The target is an acyl carrier protein from Alphaproteobacteria.

Target sequence: MDKASVTQELTEIFEDVMDLDEVTLEDGTTANDIEEWDSLSHVRLIIAIERHYGIKFSNAEIESLKQFGDIVALVLTKAA

Starting antibody Fv, with heavy (HC) and light (LC) chains each numbered sequentially: VH: EVHLVESGGALVKPGGSLKLSCAASGFSDNMRIMSWVRQTPDKRLEWVATIYYDGGEKYYPDSVKGQFTISRDNAKNTLYLQMSSLKSEDTAMYYCSIQVRFKMEYWGQGTSVTVSS VL: DVLMTQTPLSLPVSLGDQASISCKSSQSLNADFLFSYLEWYLQKPGQSPKLLVYKVSKRTSGVPDRFSGSGSGTDFTLKISRVEAEDLGTYYCFQEFDDFAAFGGGTKLEIK

In silico complex, binder last:
């Protein structure tokens, strides 16, 4: 499991959650950059990621997520 | 290509125990939810267990809770179902499956369990 | 636990007919309205189930556009605009929640 494959999978999940097409997400992308990414859709996104990978994030881990790249890094950490 | 092979199905007496296995191969990345689904002789499908990749979350319907235990060995890429106190209503074809993006996309061929006197 | 009620149990058709299968859940999928709301599977004799539709209305790769899924809340429908011989078999709806999952009872699509 590498950063490129996780980024691709998370982008697809993000598009499904936000009901968007052809979104480009960079490590620095935040909720401020994308209107559809709000507090409710963030919860939906986290659940979707957890169910895709079969993992659970702690409350502390969830609170630490500030940008898209943080989510990618957390998934890679759980895979290691 | 992902491939799932169930094994361990047998004829067992009521009250008996049985452990099913599901060998998974062809994963480039095996971090996924896995499940057991059974099909009874009347062709009804019933979800019976789910396990997360990290093994920290396991879920069962009330009908088998306390009776079945799901587990996995990620080093062997193998899923298990430990069944105890088997009853005639547990007679079924048992499938394993893997979820990809919320879909039970991969299914094995099943292993047959018969509980009969 | 959640109950999925699927109707009809048997749906006899002639080839070329339109077919409609209903699935109703005992609970609304509010907290998990995300991506695995409702799925439809087809099982042909001697085979494992195959996924046709996920997220209520999205067809998997290779599924013809004569299959359409719709619905929301507790009421869902799979329609086949023109039934072909390869469509025969048993259809199941499926819903997954945080800690539970359920199949419908099945609908056997068969030649009358």
């Amino acid at each position: 499991m590498d950063k490129a494959s996780v980024t691709q999978e998370l982008t697809e999940i993000f598009e499904d959650v936000m009901d968007l097409d052809e979104v480009t997400l960079e490590d620095g992308t935040t909720a401020n950059d994308i209107e559809e990414w709000d507090s409710l859709s963030h919860v939906r996104l986290i659940i979707a990621i957890e169910r895709h990978y079969g993992i659970k994030f702690s409350n502390a881990e969830i609170e630490s997520l500030k940008q898209f790249g943080d989510i990618v890094a957390l998934v890679l950490t759980k895979a290691a | 290509e992902v491939h799932l092979v169930e094994s361990g199905g047998a004829l067992v007496k009521p009250g008996g125990s049985l452990k099913l296995s599901c060998a998974a191969s062809g994963f480039s990345d095996n971090m996924r939810i896995m499940s057991w689904v059974r099909q009874t002789p009347d062709k009804r499908l019933e979800w019976v267990a789910t396990i997360y990749y990290d093994g920290g979350e396991k879920y069962y319907p009330d009908s088998v809770k306390g009776q079945f235990t799901i587990s996995r060995d990620n080093a062997k890429n193998t899923l298990y179902l430990q069944m105890s106190s088997l009853k005639s209503e547990d007679t079924a074809m048992y499938y394993c499956s893997i979820q990809v993006r919320f879909k039970m996309e991969y299914w094995g061929q099943g292993t047959s369990v018969t509980v009969s006197s | 636990d959640v109950l999925m009620t699927q109707t009809p149990l048997s749906l006899p058709v002639s080839l070329g007919d339109q077919a409609s299968i209903s699935c109703k859940s005992s609970q609304s999928l509010n907290a998990d309205f995300l991506f695995s709301y409702l799925e439809w599977y087809l099982q042909k004799p001697g085979q494992s189930p195959k996924l046709l539709v996920y997220k209520v209305s999205k067809r998997t790769s290779g599924v013809p556009d004569r299959f359409s899924g719709s619905g929301s809340g507790t009421d869902f429908t799979l329609k086949i605009s023109r039934v072909e011989a390869e469509d025969l078999g048993t259809y199941y709806c499926f819903q997954e929640f945080d800690d539970f999952a359920a199949f419908g009872g099945g609908t056997k699509l068969e030649i009358k």

All structures and binding outcomes here are computed rather than measured.

## Trial 1

Problem: Is the HC R32Q + LC F33E + LC L34D variant a stronger binder than the starting design?

Solution: No, it is predicted to be far weaker, with no reliable pose. Glutamine cannot keep HC Arg32's salt bridge to target Glu9 in CDR-H1, though the two new CDR-L1 acids may also contribute.

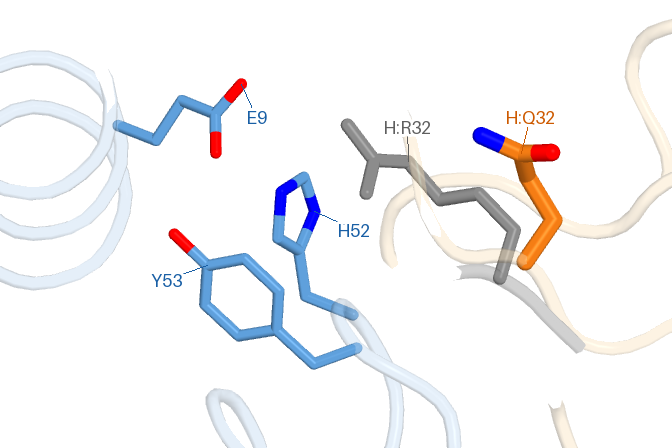
HC R32Q near target Glu9 and His52, with the old side chain gray, the new one orange and target residues blue. Throughout, dashed lines are the polar contacts of just the one model drawn; a bond that most other predictions lack is treated as absent in the text.

## Trial 2

Problem: How would binding shift with HC I33L + LC K58P + LC D98E?

Solution: It would likely weaken. HC Leu33 keeps target Arg51 but loses Gly54. LC Pro58 gives up the salt bridge to target Asp16, and LC Glu98 loses a backbone hydrogen bond to Arg51.

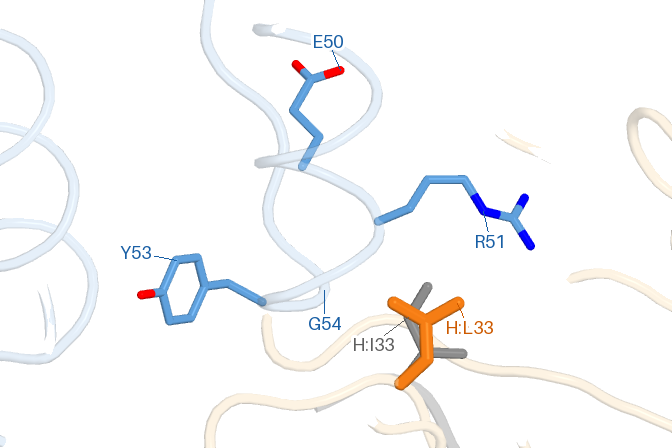
HC I33L beside target Arg51 and Gly54.

## Trial 3

Problem: HC M31R + HC R32V + LC D32P would impair recognition of the target. True?

Solution: True, severe impairment is predicted, and the pose becomes uncertain. A charge replaces HC Met31, which lies against target Met1, Tyr53, Ile55 and Ala79, while valine cannot pair with Glu9.

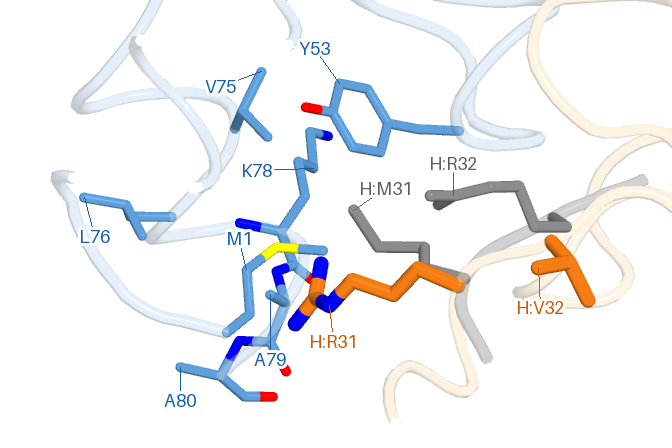
HC M31R + HC R32V overlaid on the earlier pose, near target Met1, Tyr53 and Ala79.

## Trial 4

Problem: Does HC D29L + LC F33Y + LC L34R damage the interface?

Solution: Yes, binding likely suffers greatly, and no dependable pose emerges. The original contacts explain little: HC Asp29 rests on target Met1, LC Phe33 grazes Arg44, and LC Leu34 has no steady partner.

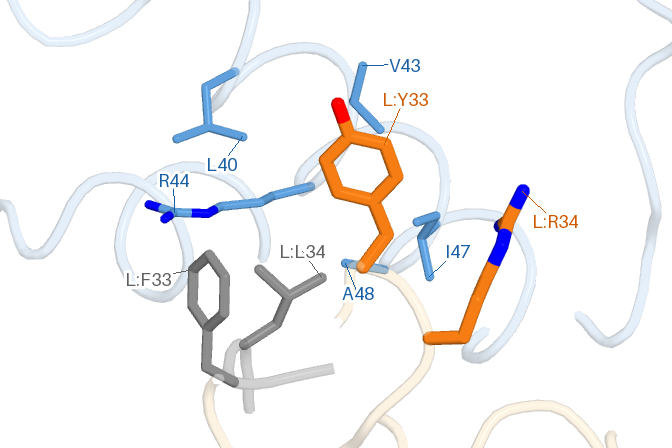
LC F33Y + LC L34R overlaid on the earlier pose, near target Leu40, Val43 and Arg44.

## Trial 5

Problem: Which binds more tightly, the HC D29V + HC I33E + LC F33D variant or the working design?

Solution: The working design, by a wide predicted margin. The variant has no settled pose. HC Ile33 lies against target Arg51 and Gly54, where a carboxylate may be costly to bury even beside an arginine.

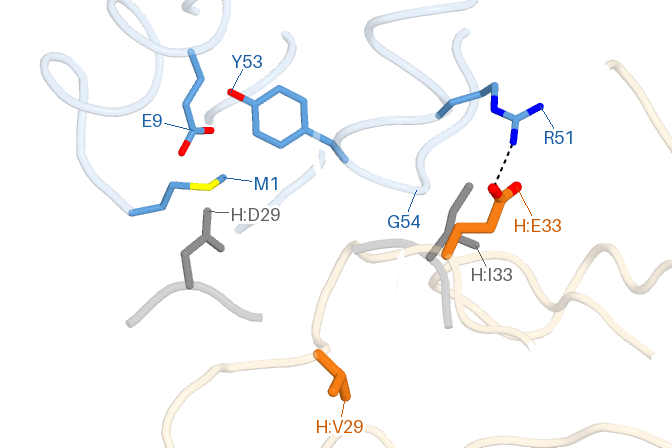
HC I33E + HC D29V near target Met1, Arg51 and Gly54.

## Trial 6

Problem: Is the HC R32H + HC I33Q + HC E57W variant a stronger binder than the working design?

Solution: No, it is modelled as far weaker and cannot be placed reliably. Mostly neutral histidine is a poor partner for target Glu9, glutamine makes the Arg51 contact polar, and tryptophan adds bulk beside Lys56. Any could contribute.

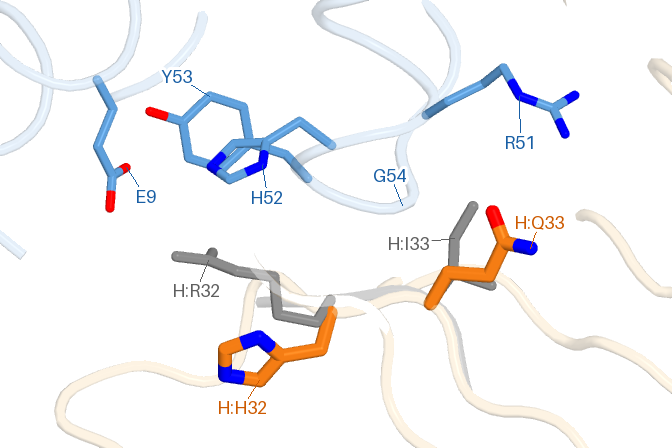
HC I33Q + HC R32H overlaid on the earlier pose, near target Glu9, Arg51 and His52.

## Trial 7

Problem: How would binding shift with HC I33V + HC Y52W + HC Q99E?

Solution: It would probably strengthen, and this becomes the working design. In CDR-H2, the larger HC Trp52 keeps the target's Gly54–Lys56 loop and also reaches Glu50 and Arg51. In CDR-H3, previously unengaged position 99 gains a salt bridge to target Arg51, which HC Val33 still touches. Surrounding this arginine plausibly helps, though no mutation is isolated.

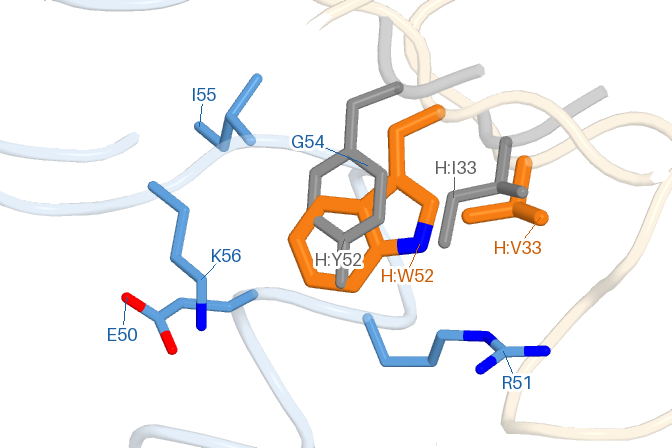
HC Y52W + HC I33V beside target Glu50, Arg51 and Gly54–Lys56.

## Trial 8

Problem: HC R32N + HC E57H + LC F35W would impair recognition. True?

Solution: True, a large loss is predicted. HC Asn32 hydrogen-bonds to target His52's backbone but forfeits the Glu9 salt bridge, and neighboring HC Met31 sheds contacts. LC Trp35 loses target Arg44 and Ile47. HC His57's packing on target Lys56 apparently cannot compensate.

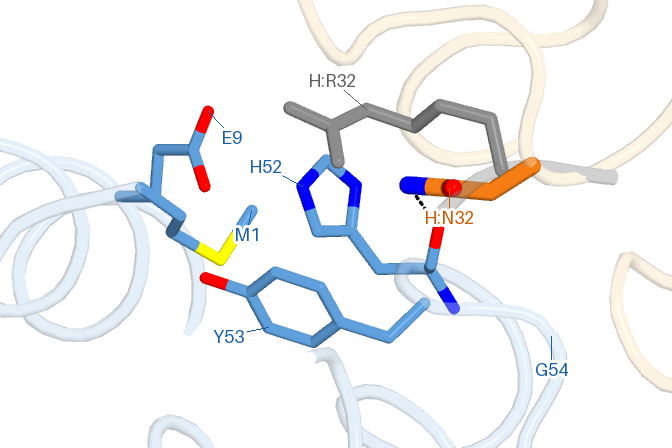
HC R32N near target Glu9, His52 and Tyr53.

## Trial 9

Problem: Does HC S28G + HC D29E + HC V33Y damage the interface?

Solution: Yes, binding likely suffers badly, with no trustworthy pose. Tyrosine may crowd the spot where HC Val33 meets target Arg51. Glycine could also loosen CDR-H1 near target Met1.

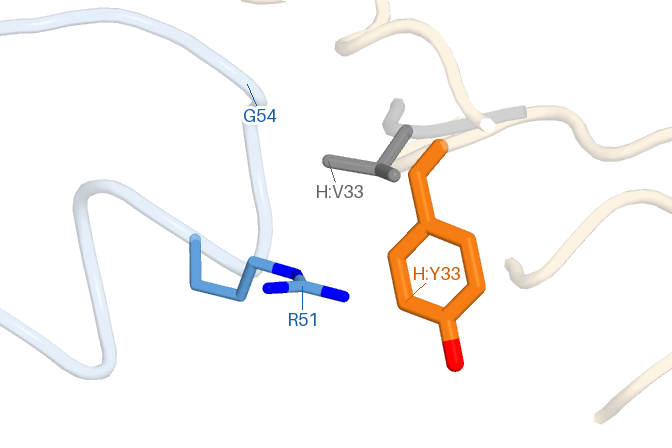
HC V33Y overlaid on the earlier pose, near target Arg51 and Gly54.

## Trial 10

Problem: Which binds more tightly, the HC V33D + HC W52S + HC E99Y variant or the working design?

Solution: The working design is strongly favored in the prediction, and the variant's pose is unresolved. Three partners of target Arg51 change together, removing a nonpolar contact, a broad ring and a salt bridge.

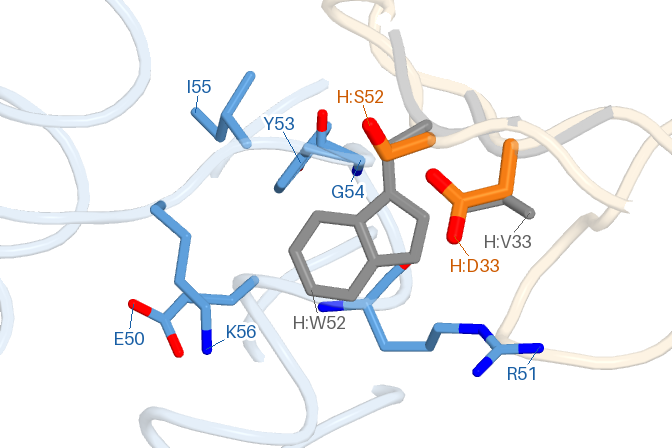
HC W52S + HC V33D overlaid on the earlier pose, near target Arg51 and Gly54–Lys56.

## Trial 11

Problem: Is the HC M31I + HC R32N + HC E99R variant a stronger binder than the working design?

Solution: No, it is expected to be far weaker. HC Ile31 loses methionine's packing, and the salt bridges from HC 32 and 99 to target Glu9 and Arg51 disappear. HC Arg99 may be repelled by target Arg51.

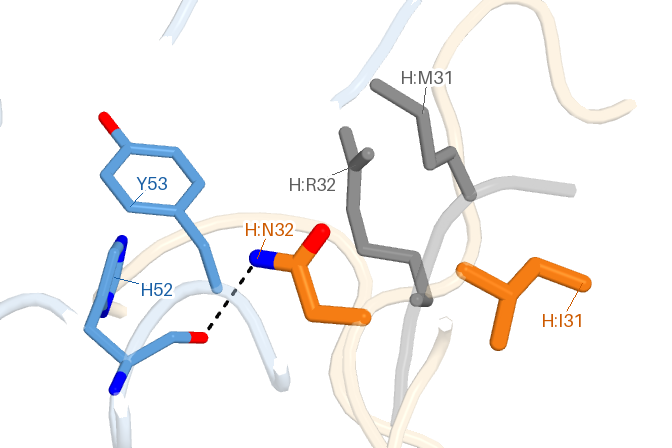
HC M31I + HC R32N near target His52 and Tyr53, with the old binder overlaid on the new pose.

## Trial 12

Problem: How would binding shift with HC R32K + HC R101Y + LC F97W?

Solution: It would likely weaken. HC Lys32 retains the charge yet loses target Glu9 and His52, suggesting that arginine's reach and shape matter. HC Tyr101 trades a salt bridge to target Asp16 for a hydrogen bond and more packing. LC Trp97 makes no steady contact.

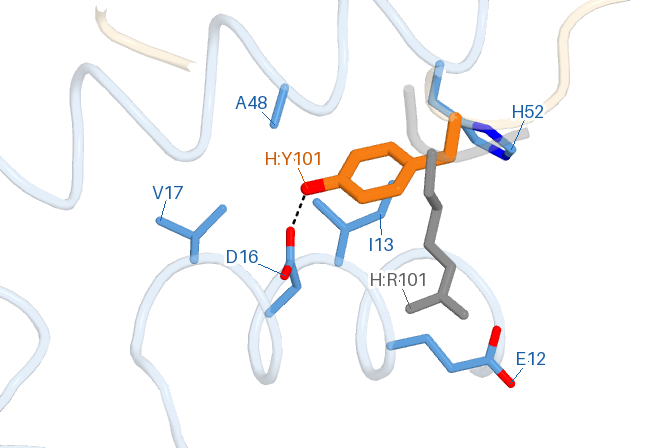
HC R101Y beside target Ile13, Asp16, Ala48 and His52.

## Trial 13

Problem: HC R101Y + LC D32P + LC F33Y would impair recognition. True?

Solution: Not true; predicted recognition improves, and all three carry forward. HC Tyr101 packs against target Ile13, Asp16, Ala48 and His52, hydrogen-bonding to Asp16 and, through its backbone, to His52. LC Tyr37 and LC Lys55 also engage target Asp16. Neither mutated LC residue makes steady contact. HC Arg32 is retained here, which may explain the contrast with trial 12.

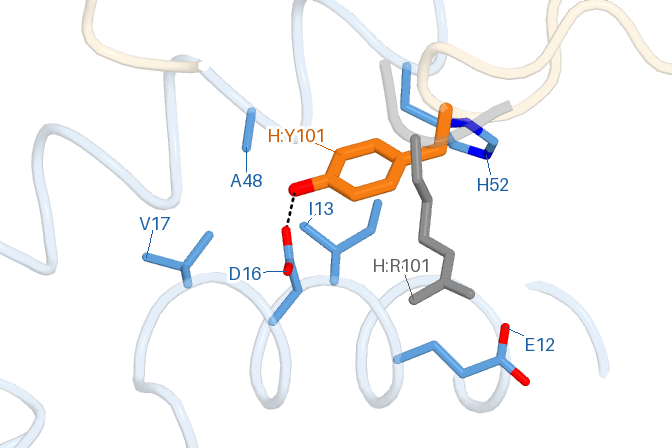
HC R101Y beside target Ile13, Asp16, Ala48 and His52.

## Trial 14

Problem: Does HC M31A + HC G56S + LC V56I damage the interface?

Solution: No, it likely benefits binding and becomes the working design. HC Ala31 touches only target Tyr53, but HC Tyr53 now packs on target Ala79 and hydrogen-bonds to its backbone, perhaps using the vacated space. HC Ser56 only brushes target Lys56, and LC Ile56 has no steady contact.

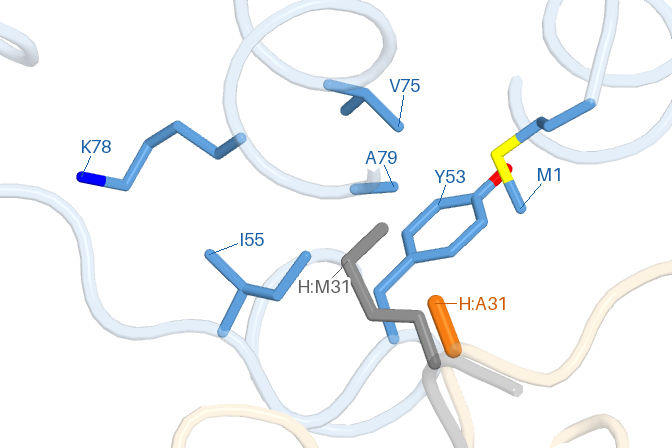
HC M31A near target Tyr53, Ile55 and Ala79.

## Trial 15

Problem: Which binds more tightly, the HC E99R + HC Y101G + LC F35L variant or the working design?

Solution: The working design is predicted to. HC Arg99 exchanges the salt bridge to target Arg51 for a hydrogen bond to its backbone. HC Gly101 loses the ring now covering target Glu9, Glu12, Ile13 and His52. LC Leu35 shifts from the patch around target Ile47 to Ile13 and Asp16.

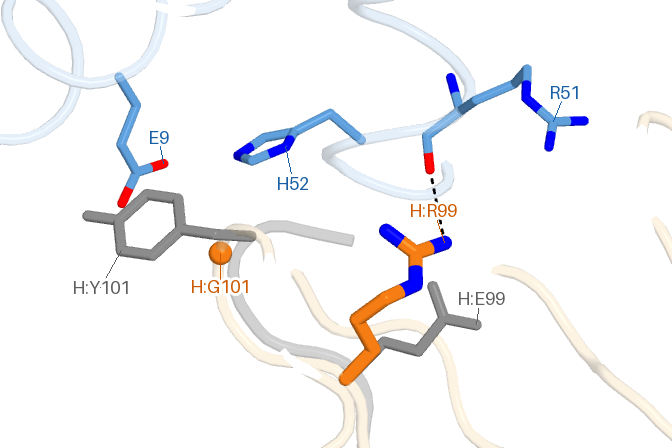
HC Y101G + HC E99R near target Glu9, Arg51 and His52, with the old binder overlaid on the new pose.

## Trial 16

Problem: Is the HC D29N + HC Y101H + LC Y33N variant a stronger binder than the working design?

Solution: No, it is computed to be weaker. The smaller HC His101 packs only on target Glu12 and loses the hydrogen bond to it. LC Asn33 gives up target Leu40 and Val43, which tyrosine reaches in the working design. These losses seem to outweigh HC Asn29's closer contact with target Met1.

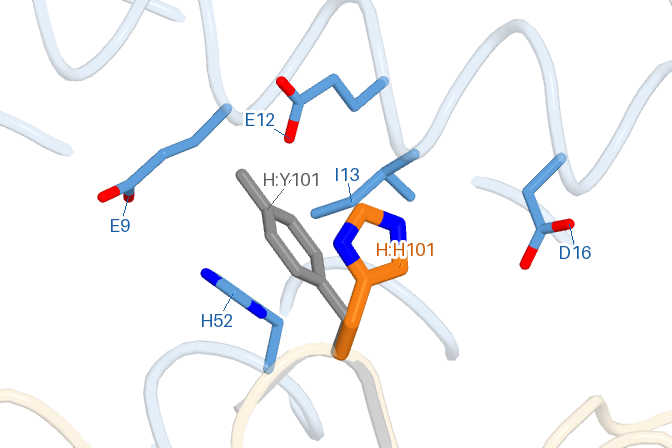
HC Y101H beside target Glu12, Ile13 and His52.

## Trial 17

Problem: How would binding shift with HC T50I + HC D54W + HC F102L?

Solution: It would likely weaken sharply. HC Trp54 reaches target Lys78 and Ala80 but abandons hydrogen bonds to the Gly54 and Lys56 backbone. HC Leu102 loses target Ile13 and His52, and HC Ile50 makes no steady contact. HC Arg32's salt bridge also breaks.

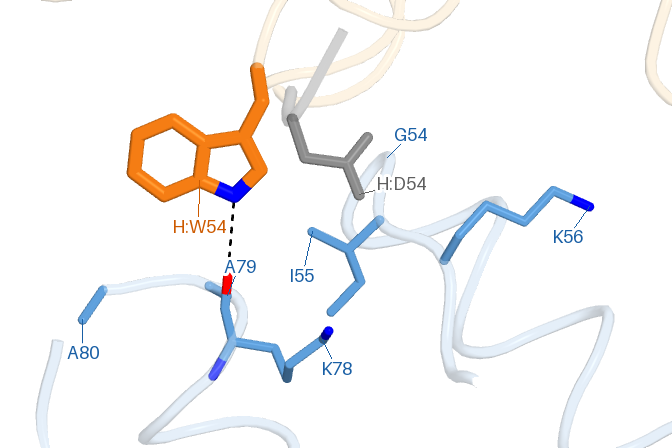
HC D54W near target Gly54, Lys56, Lys78 and Ala80.

## Trial 18

Problem: HC A31L + HC E57Q + HC E99R would impair recognition. True?

Solution: True, the predicted impairment is large. HC Leu31 restores methionine-like packing, but HC Tyr53 loses its hydrogen bond to target Ala79. HC Gln57 drops a faint contact with target Lys56. Reversing the charge at HC 99 removes the Arg51 salt bridge, a plausible main cause.

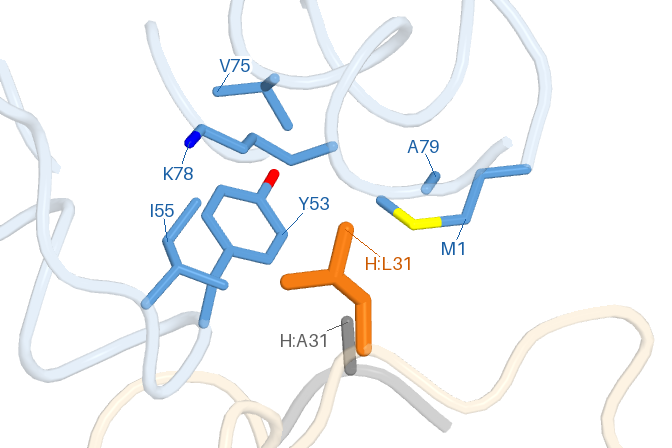
HC A31L near target Tyr53, Ile55 and Ala79.

## What the target wants

The best design comes from trial 14 and includes the mutations of trials 7 and 13. It is predicted to bind far better than the start, with a confidently modelled interface.

Final sequence: VH: EVHLVESGGALVKPGGSLKLSCAASGFSDNARVMSWVRQTPDKRLEWVATIWYDGSEKYYPDSVKGQFTISRDNAKNTLYLQMSSLKSEDTAMYYCSIEVYFKMEYWGQGTSVTVSS VL: DVLMTQTPLSLPVSLGDQASISCKSSQSLNAPYLFSYLEWYLQKPGQSPKLLVYKISKRTSGVPDRFSGSGSGTDFTLKISRVEAEDLGTYYCFQEFDDFAAFGGGTKLEIK

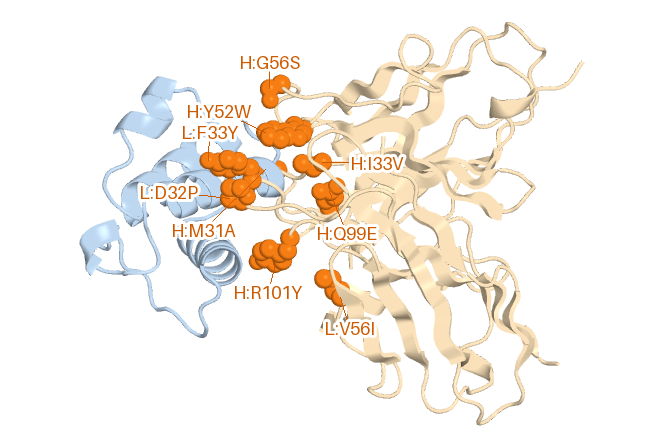
The final complex, with the target pale blue, the binder pale orange and changed side chains as orange spheres.

The predictions favor surrounding target Arg51 with acids at HC 99 and LC 96, a compact nonpolar residue at HC 33, and tryptophan at HC 52. They favor arginine at HC 32 for target Glu9, and lysine at LC 55 for Asp16.

Aromatic rings suit the target's helices: HC Tyr101 and HC Phe102 around Ile13 and His52, LC Phe35 on Val17, Arg44, Ile47 and Ala48, and LC Tyr33 on Leu40 and Val43. HC Tyr53 and HC Asp54 hydrogen-bond to the backbone of the target's Gly54–Lys56 loop, and alanine suffices at HC 31.

The predictions disfavor replacing HC Arg32, even with lysine, putting a positive charge at HC 99, placing polar or bulky residues at HC 33, and shrinking the contacting rings. Because every trial combines mutations, these single-position preferences remain inferences.